Interviewer: What is the target, and where does the binder sit on it?

Designer: It is a Tat pathway signal sequence domain protein from Negativicutes. The binder, a nanobody, is modelled against a helix, the loops around it and the end of the target chain. All the structures and binding outcomes discussed here are computed predictions, not measurements.

Interviewer: The target sequence is: MNRRDFLRNAICMGAGAVLAPLLLADRVEAAWQEPVPFGVPVRETNLSFGPLENRTRTDAIIVHHIGNTNADVSAATVHAWHKANGWSGIGYHFLIRKDGTVERGRPMDTVGAHCYGENSHTVGVNIVGNFEAAWPEKAQLDAAARLLCALSVYYGFAPQKNTIFGHRDFNATACPGCNLYGLLPALIEQAHTFYMAGG

The starting nanobody, our first baseline, is: QWQLVESGGGLVQAGGSLRLSCTASGFTLSGYNFGWYRQTAGNEREWVAFINTNSQTLYADSVKGRFTISRDNAKNTVYLQMNSLKPEDTAVYYCAARRLGQRSDVHWGQGTPVTVSS

Co-folded model of the target and the binder:
């Protein structure tokens, strides 16, 4: 965050200005970041977006893959692709790299661009790969289960068949690929197990 | 006008228990997700426990099974019951509240120190 963004964030927290400058700076740093799904490390990406709308209700998560490549592509690469398509930036909220690293996509409480007709009430999670032809890595599935659990608890629903979907459940697409889609029930069960255990 | 006030911190021997409270004034806590965090000298603030508006919870691995977060919306208060305390639990504990879908609506308490001696 550059100094200008820092001052804007501090203005949003103006009621705290009576605190010592070091405490205000510390609070701003702790508060300025996008919501982090609790218990899940997120690699921040500092991507610049065109216009975005706030999403004020979230009751489901939609799972995607890349599809056109099995290569380990970054959130920044997808961002560039989506901007080239005329979008505000990466349409997914989170992207899970081949090693299981969770990268920030679109800010978590904004309307996505990942599933036509469903963007206004869902979080989009992309698991990097082509799962028509390949299989997700164990590290990706483990990270996904924890992320799905944390997002579900954050937004106040249980991870289950009627809250965790594949893209193909809503649109005419192969996404998230036959192999990942076939694993989706097991992934949901794993996320639900974490949910029942408190993470 | 908004405040989150932590209380219940102090000095305790290893193996002991403490109950932290965080009371909101100026707004009702019922519409907010809530977290406990802790910070040791020279380190970044670490998430400890989370509770959503429906009382569903998440815990950091380091405290799971020992700490319990709960809420009492009628008293506008969230609790952290800390059992089987260890010296590594020594920290300043902070509470924080965030309204769903409101990126700028985050409220932090001032912190309450907890010291666990051997």
């Amino acid at each position: 965050m550059n100094r200008r963004d820092f001052l804007r964030n501090a203005i949003c927290m103006g009621a705290g200005a009576v605190l010592a400058p070091l405490l205000l700076a510390d609070r701003v740093e702790a508060a300025w970041q996008e919501p982090v799904p609790f218990g899940v490390p997120v690699r921040e990406t500092n991507l610049s977006f065109g216009p975005l709308e706030n999403r004020t209700r979230t009751d489901a998560i939609i799972v995607h893959h890349i599809g056109n490549t099995n290569a380990d592509v970054s959130a920044a690469t997808v961002h560039a692709w989506h901007k080239a398509n005329g979008w505000s930036g990466i349409g997914y909220h989170f992207l899970i790299r081949k090693d299981g690293t969770v990268e920030r996509g679109r800010p978590m409480d904004t309307v996505g661009a990942h599933c036509y007709g469903e963007n206004s009430h869902t979080v989009g999670v992309n698991i990097v790969g082509n799962f028509e032809a390949a299989w997700p890595e164990k590290a990706q599935l483990d990270a996904a289960a924890r992320l799905l659990c944390a997002l579900s608890v954050y937004y106040g629903f249980a991870p289950q068949k009627n809250t965790i979907f594949g893209h193909r459940d809503f649109n005419a697409t192969a996404c998230p690929g036959c192999n990942l889609y076939g694993l989706l029930p097991a992934l949901i069960e794993q996320a639900h197990t974490f949910y029942m255990a408190g993470g | 006008q908004w405040q989150l006030v932590e209380s219940g911190g102090g000095l305790v021997q290893a193996g002991g228990s403490l109950r932290l409270s965080c009371t909101a004034s100026g707004f009702t806590l019922s519409g907010y997700n809530f977290g406990w965090y802790r910070q040791t000298a020279g380190n970044e603030r670490e998430w400890v426990a989370f509770i959503n508006t429906n009382s569903q919870t998440l815990y950091a691995d380091s405290v799971k099974g020992r700490f319990t977060i709960s809420r009492d919306n009628a008293k506008n208060t969230v609790y952290l019951q800390m059992n089987s305390l260890k010296p590594e639990d020594t920290a300043v504990y902070y509470c924080a509240a965030r309204r769903l879908g409101q990126r700028s609506d985050v409220h932090w308490g001032q912190g309450t120190p907890v010291t666990v001696s051997s």

With both chains numbered sequentially, not by an antibody scheme, what does the starting interface look like?

Designer: Binder Tyr37, Trp47, Phe50 and Leu58 gather around target Phe38, and the last two also reach the helix carrying target Val153 and Tyr154. Binder Asn33 and Asn52 hydrogen-bond to that helix's backbone, while binder Gln56, Tyr59 and Lys64 bond to target Tyr195, Gly198 and Gly199, respectively. In CDR3, Arg98 and Leu100 lean on target Tyr154, and Arg103 forms a salt bridge with target Glu34.

Interviewer: Each replacement is made in the binder and judged against the baseline, the best design so far. What does p.Asn33Tyr do in CDR1?

Designer: It is expected to hurt badly. Asn33 hydrogen-bonds to the backbone of target Tyr154, and with tyrosine there the nanobody cannot be placed reliably. A short amide suits a close approach to a main chain, whereas a large ring probably carries its hydroxyl too far out to keep the bond.

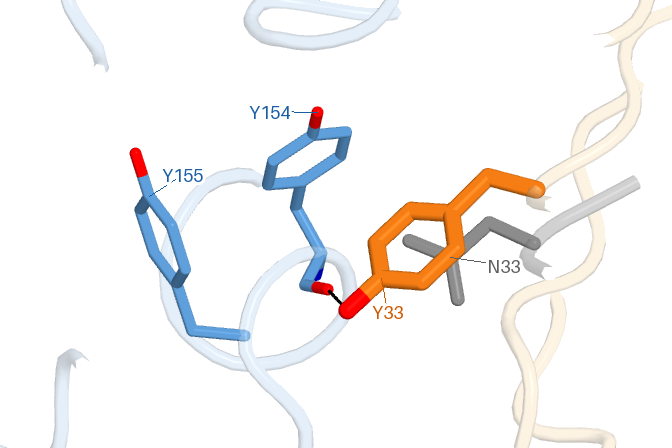
The p.Asn33Tyr site with target Tyr154 and Tyr155, showing the old side chain in gray, the new one in orange and target residues in blue. The close-ups each come from a single predicted structure, whose polar contacts are dashed; the text goes by what most predictions agree on, which may be fewer bonds.

Interviewer: And p.Asn52Gln, in CDR2?

Designer: This too is expected to hurt a great deal. Asn52 rests against target Val153 and bonds to its backbone, while the mutant has no dependable binding arrangement. Glutamine keeps the amide but adds a methylene, so I infer that reach matters here as well as polarity.

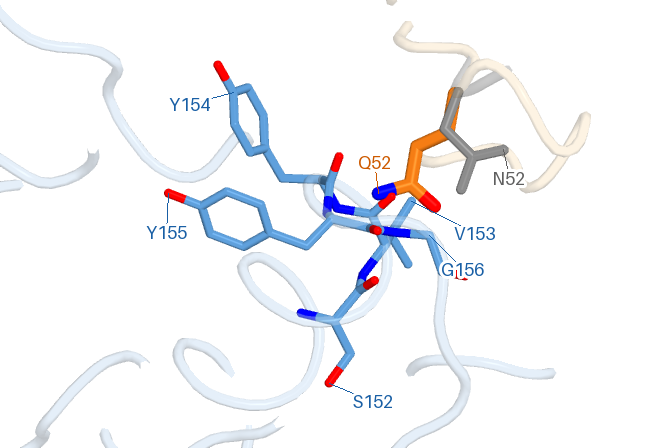
The p.Asn52Gln mutant laid onto the earlier design's pose, beside target Ser152 through Gly156.

Interviewer: How does p.Gly101Ala fare in CDR3?

Designer: It is expected to hurt, though less severely. Gly101 only grazes target Arg55 and Asp109, and the mutant's position on the target is uncertain. A methyl group may take up room in these polar surroundings without offering a hydrogen bond, but such faint contacts do not settle the cause.

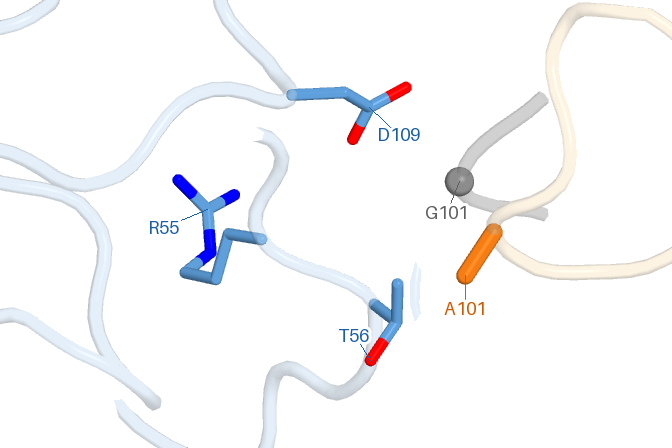
A close view of p.Gly101Ala with target Arg55, Thr56 and Asp109.

Interviewer: What about p.Arg98Gly in the same loop?

Designer: That replacement is expected to hurt severely. Arg98 lies against target Pro35 and Tyr154, and no trustworthy complex emerges with glycine. Removing the side chain presumably takes away the surface that covers those rings, and it may loosen the loop as well.

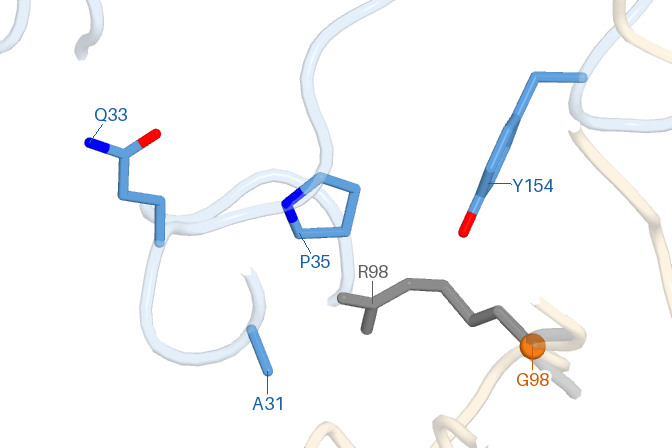
The p.Arg98Gly mutant superimposed on the earlier design's pose, with target Ala31, Gln33, Pro35 and Tyr154.

Interviewer: Back in CDR2, what follows from p.Leu58Asp?

Designer: It is expected to hurt heavily. Leu58 nestles among target Phe38, Ala150 and Val153, all nonpolar. The mutant's contacts cannot be read with confidence, but burying a carboxylate there would likely strip away its water without supplying a polar partner.

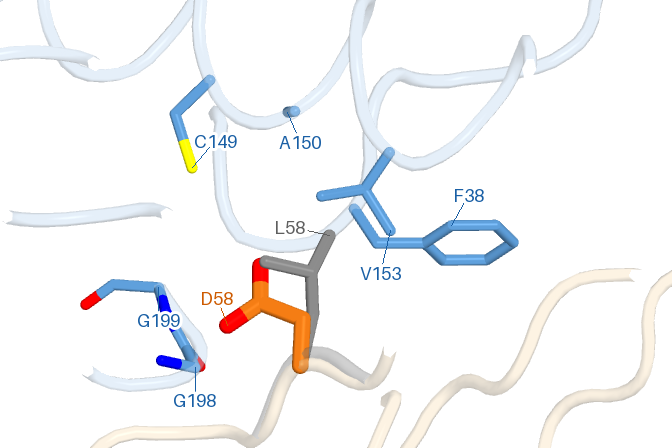
The p.Leu58Asp mutant overlaid on the earlier design's pose, with target residues including Phe38, Ala150 and Val153.

Interviewer: And p.Leu58Tyr?

Designer: Tyrosine is also expected to hurt greatly. Leucine's fit against that nonpolar patch gives way to an unresolved binding mode. Since both a small charged group and a large ring do poorly, the position seems to need moderate size along with hydrophobicity. The starting design remains the baseline.

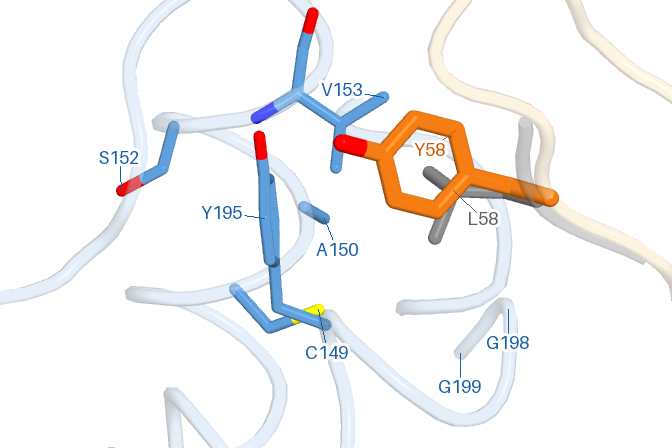
The p.Leu58Tyr mutant set on the earlier design's pose, with target residues including Ala150, Val153 and Tyr195.

Interviewer: What is the prediction for p.Gly101Asn?

Designer: It is expected to help, and this mutant becomes the baseline. Where glycine hardly meets the target, asparagine settles against target Thr56, Arg57 and Tyr155 and hydrogen-bonds to Thr58. The nanobody shifts, and its framework Tyr37 loses contact with target Phe38. The contrast with alanine suggests that a side chain pays off here when it can engage the polar loop.

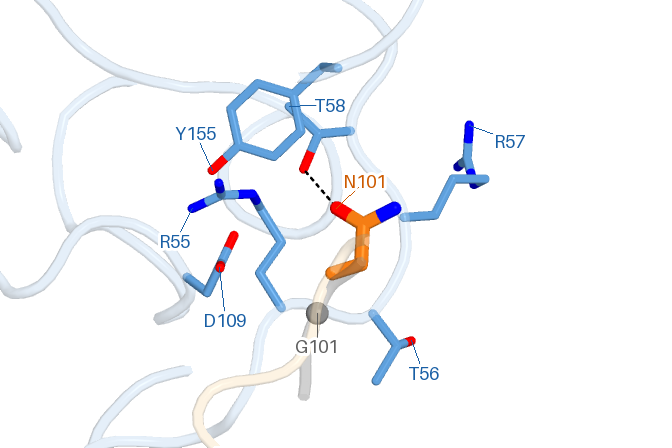
The p.Gly101Asn site among target Arg55 through Thr58, Asp109 and Tyr155.

Interviewer: On that baseline, what does p.Ser104Asn do?

Designer: It is expected to make little difference. Neither serine nor asparagine keeps a consistent contact with the target from this CDR3 position, so exchanging the two small polar residues probably leaves the interface much as it is. Ser104 stays.

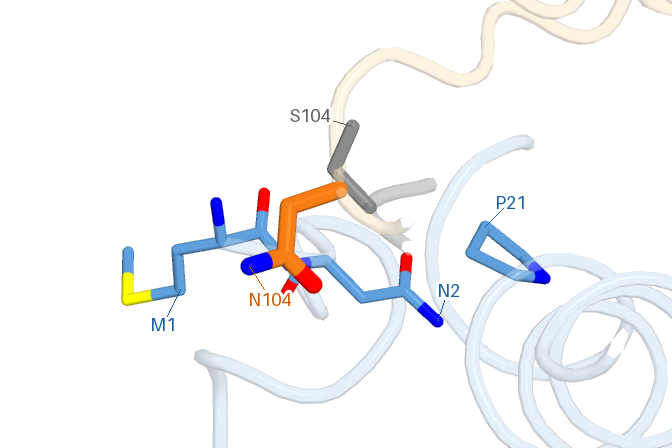
A close view of p.Ser104Asn with target Met1, Asn2 and Pro21.

Interviewer: How about p.Asn52Tyr?

Designer: This mutant is expected to hurt binding badly. In the baseline, Asn52 still bonds to the backbone of target Val153, but with tyrosine no convincing placement appears. Glutamine and tyrosine are both longer than asparagine, which supports the idea that this spot calls for a short hydrogen-bonding group.

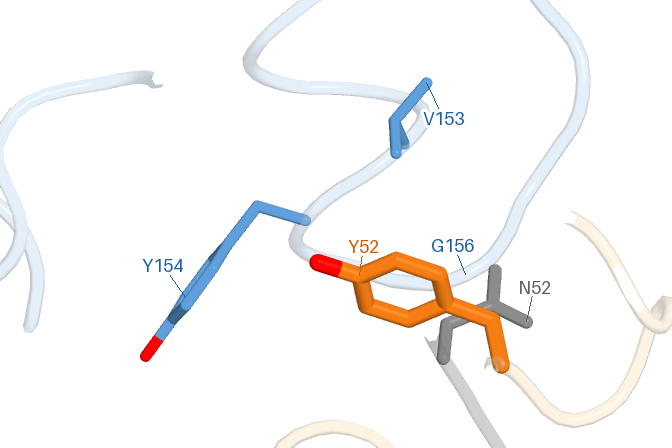
The p.Asn52Tyr site beside target Val153, Tyr154 and Gly156.

Interviewer: Nearby in CDR2, what comes of p.Asn54Asp?

Designer: Binding is expected to stay about the same. Either residue just brushes target Gly156, so the new charge probably has little to interact with. Elsewhere, binder Gln56 loses its hydrogen bond to target Tyr195 at no evident net cost. The replacement is not carried forward.

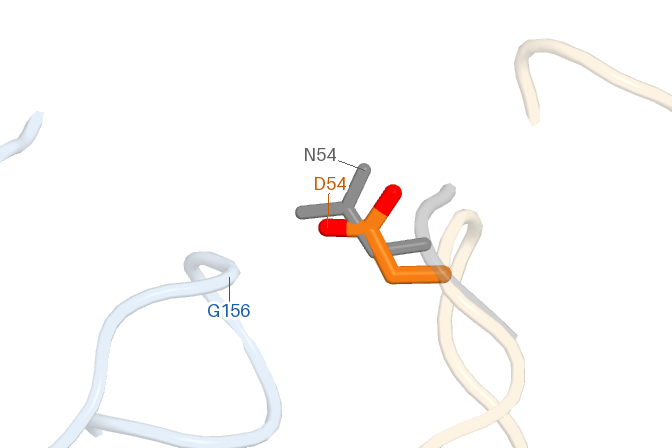
The p.Asn54Asp site next to target Gly156.

Interviewer: What happens with p.Asn101Leu?

Designer: It is expected to hurt sharply. Asn101 touches target Thr56, Arg57 and Tyr155 and bonds to Thr58, whereas the leucine mutant cannot be positioned with any assurance. Leucine is roughly similar in size, but its side chain cannot hydrogen-bond. Together with alanine, it points to polarity as the useful property here.

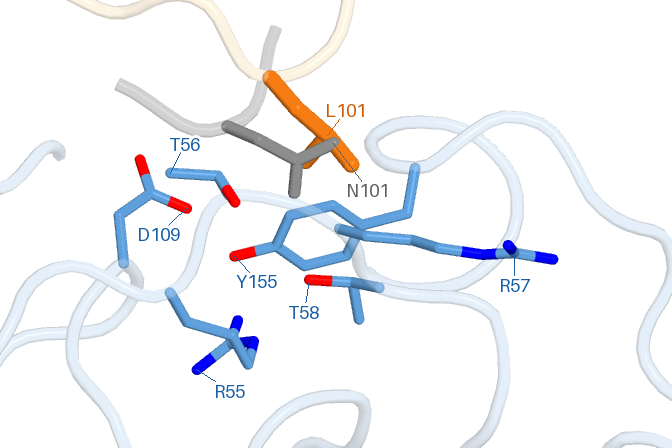
A close view of p.Asn101Leu with target Arg55 through Thr58, Asp109 and Tyr155.

Interviewer: And p.Phe50Ser, at the start of CDR2?

Designer: Serine is expected to hurt a great deal. The Phe50 ring spans target Phe38, Val153 and Tyr154, joining the loop and helix parts of the site. The mutant's geometry is uncertain, but a small hydroxyl-bearing side chain would plausibly leave a hole in this hydrophobic cluster.

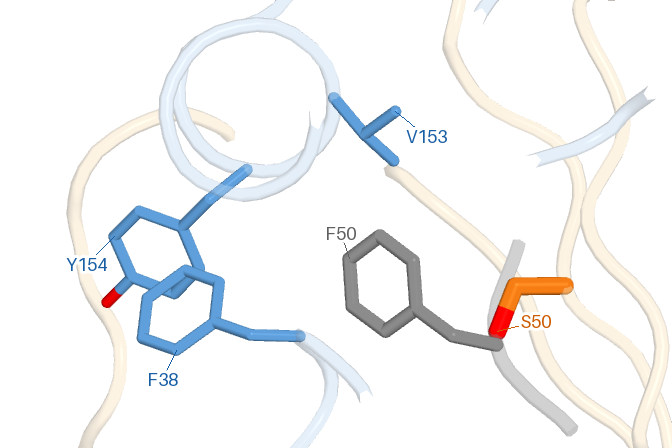
The p.Phe50Ser site with target Phe38, Val153 and Tyr154.

Interviewer: In CDR3, how does p.Leu100Pro compare?

Designer: It is expected to help greatly, and it joins Asn101 in the baseline. Proline lies against target Tyr154 and Tyr155 just as leucine does, and the new contacts appear elsewhere. Binder Asn101 gains a hydrogen bond to the backbone of target Thr58, and its own backbone bonds to target Asp109. Binder Leu58 also reaches target Gly198. Proline restricts backbone rotation, so it may hold CDR3 in a shape that presents its neighbour well.

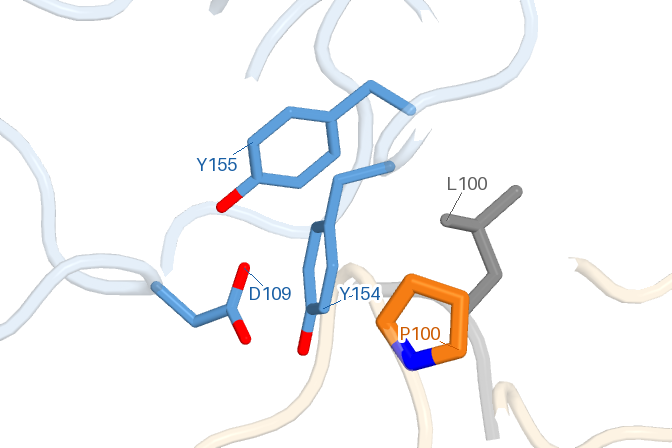
The p.Leu100Pro site with target Asp109, Tyr154 and Tyr155.

Interviewer: What does p.Arg98Ile do from there?

Designer: Isoleucine is expected to help, so it enters the baseline too. By this stage Arg98 rests on target Glu34, whereas Ile98 meets target Tyr154. Binder Asn52 regains its close fit against target Val153. Some contacts go: binder Leu58 with target Gly198, binder Arg103 with target Asp109, and the bond from binder Asn101 to the backbone of target Thr58. Considering glycine as well, I infer that nonpolar bulk near the tyrosine matters more than positive charge.

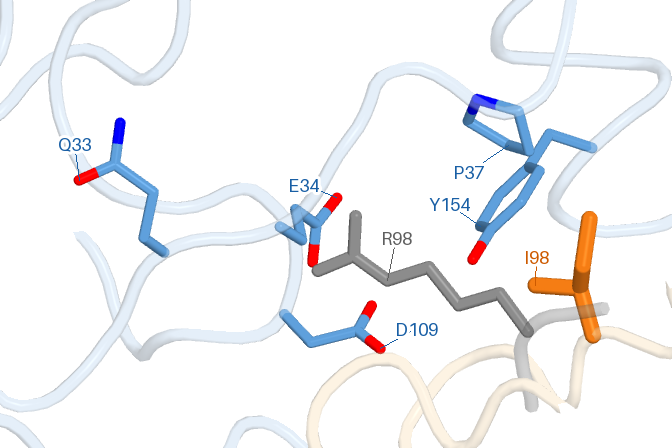
A close view of p.Arg98Ile with target residues including Glu34, Pro37 and Tyr154.

Interviewer: And p.Arg103Ile, further along CDR3?

Designer: That is expected to hurt severely, and Arg103 stays. The arginine lies against target Trp32 in the baseline. Isoleucine instead touches target Asp109 and bonds to it through its own backbone, while the nanobody moves and its Gln56 loses the bond to target Tyr195. Arginine's flat, charged end suits an aromatic ring, so losing that pairing may be the cost, although the shift makes a single cause hard to isolate.

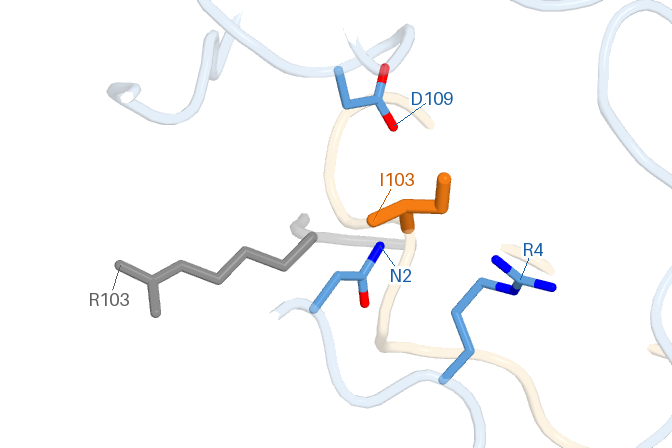
The p.Arg103Ile site, with the old binder laid onto the new pose, beside target Asn2, Arg4 and Asp109.

Interviewer: Which design ranks highest overall?

Designer: The one carrying p.Arg98Ile + p.Leu100Pro + p.Gly101Asn. Together these are expected to help greatly relative to the start, and the interface is predicted with confidence.

Its sequence is: QWQLVESGGGLVQAGGSLRLSCTASGFTLSGYNFGWYRQTAGNEREWVAFINTNSQTLYADSVKGRFTISRDNAKNTVYLQMNSLKPEDTAVYYCAAIRPNQRSDVHWGQGTPVTVSS

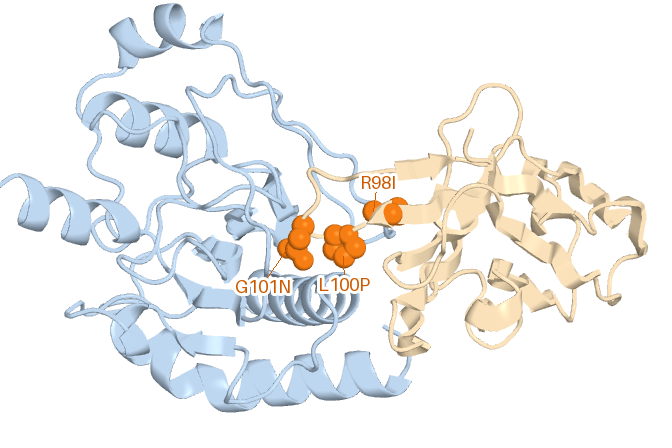
The whole final complex, with the target in pale blue, the binder in pale orange and the side chains that differ from the start as orange spheres.

Interviewer: So what does this target want from a binder?

Designer: The predictions favor a hydrophobic centre edged with closely fitted hydrogen bonds. That means an aromatic ring at binder position 50 over target Phe38, Val153 and Tyr154, and a medium aliphatic side chain at 58 against target Ala150 and Val153. Short amides at binder 33 and 52 engage the helix backbone. Binder Tyr37, Trp47, Gln56, Tyr59 and Lys64 add contacts, though no mutant tests them directly.

In CDR3, the predictions favor isoleucine at 98 against target Tyr154, proline at 100 against target Tyr154 and Tyr155, asparagine at 101 reaching target Thr58, and arginine at 103 beside target Trp32. They argue against longer side chains at binder 33 and 52, aspartate or tyrosine at 58, stripping the bulk from 50 or 98, and nonpolar replacements at 101 or 103.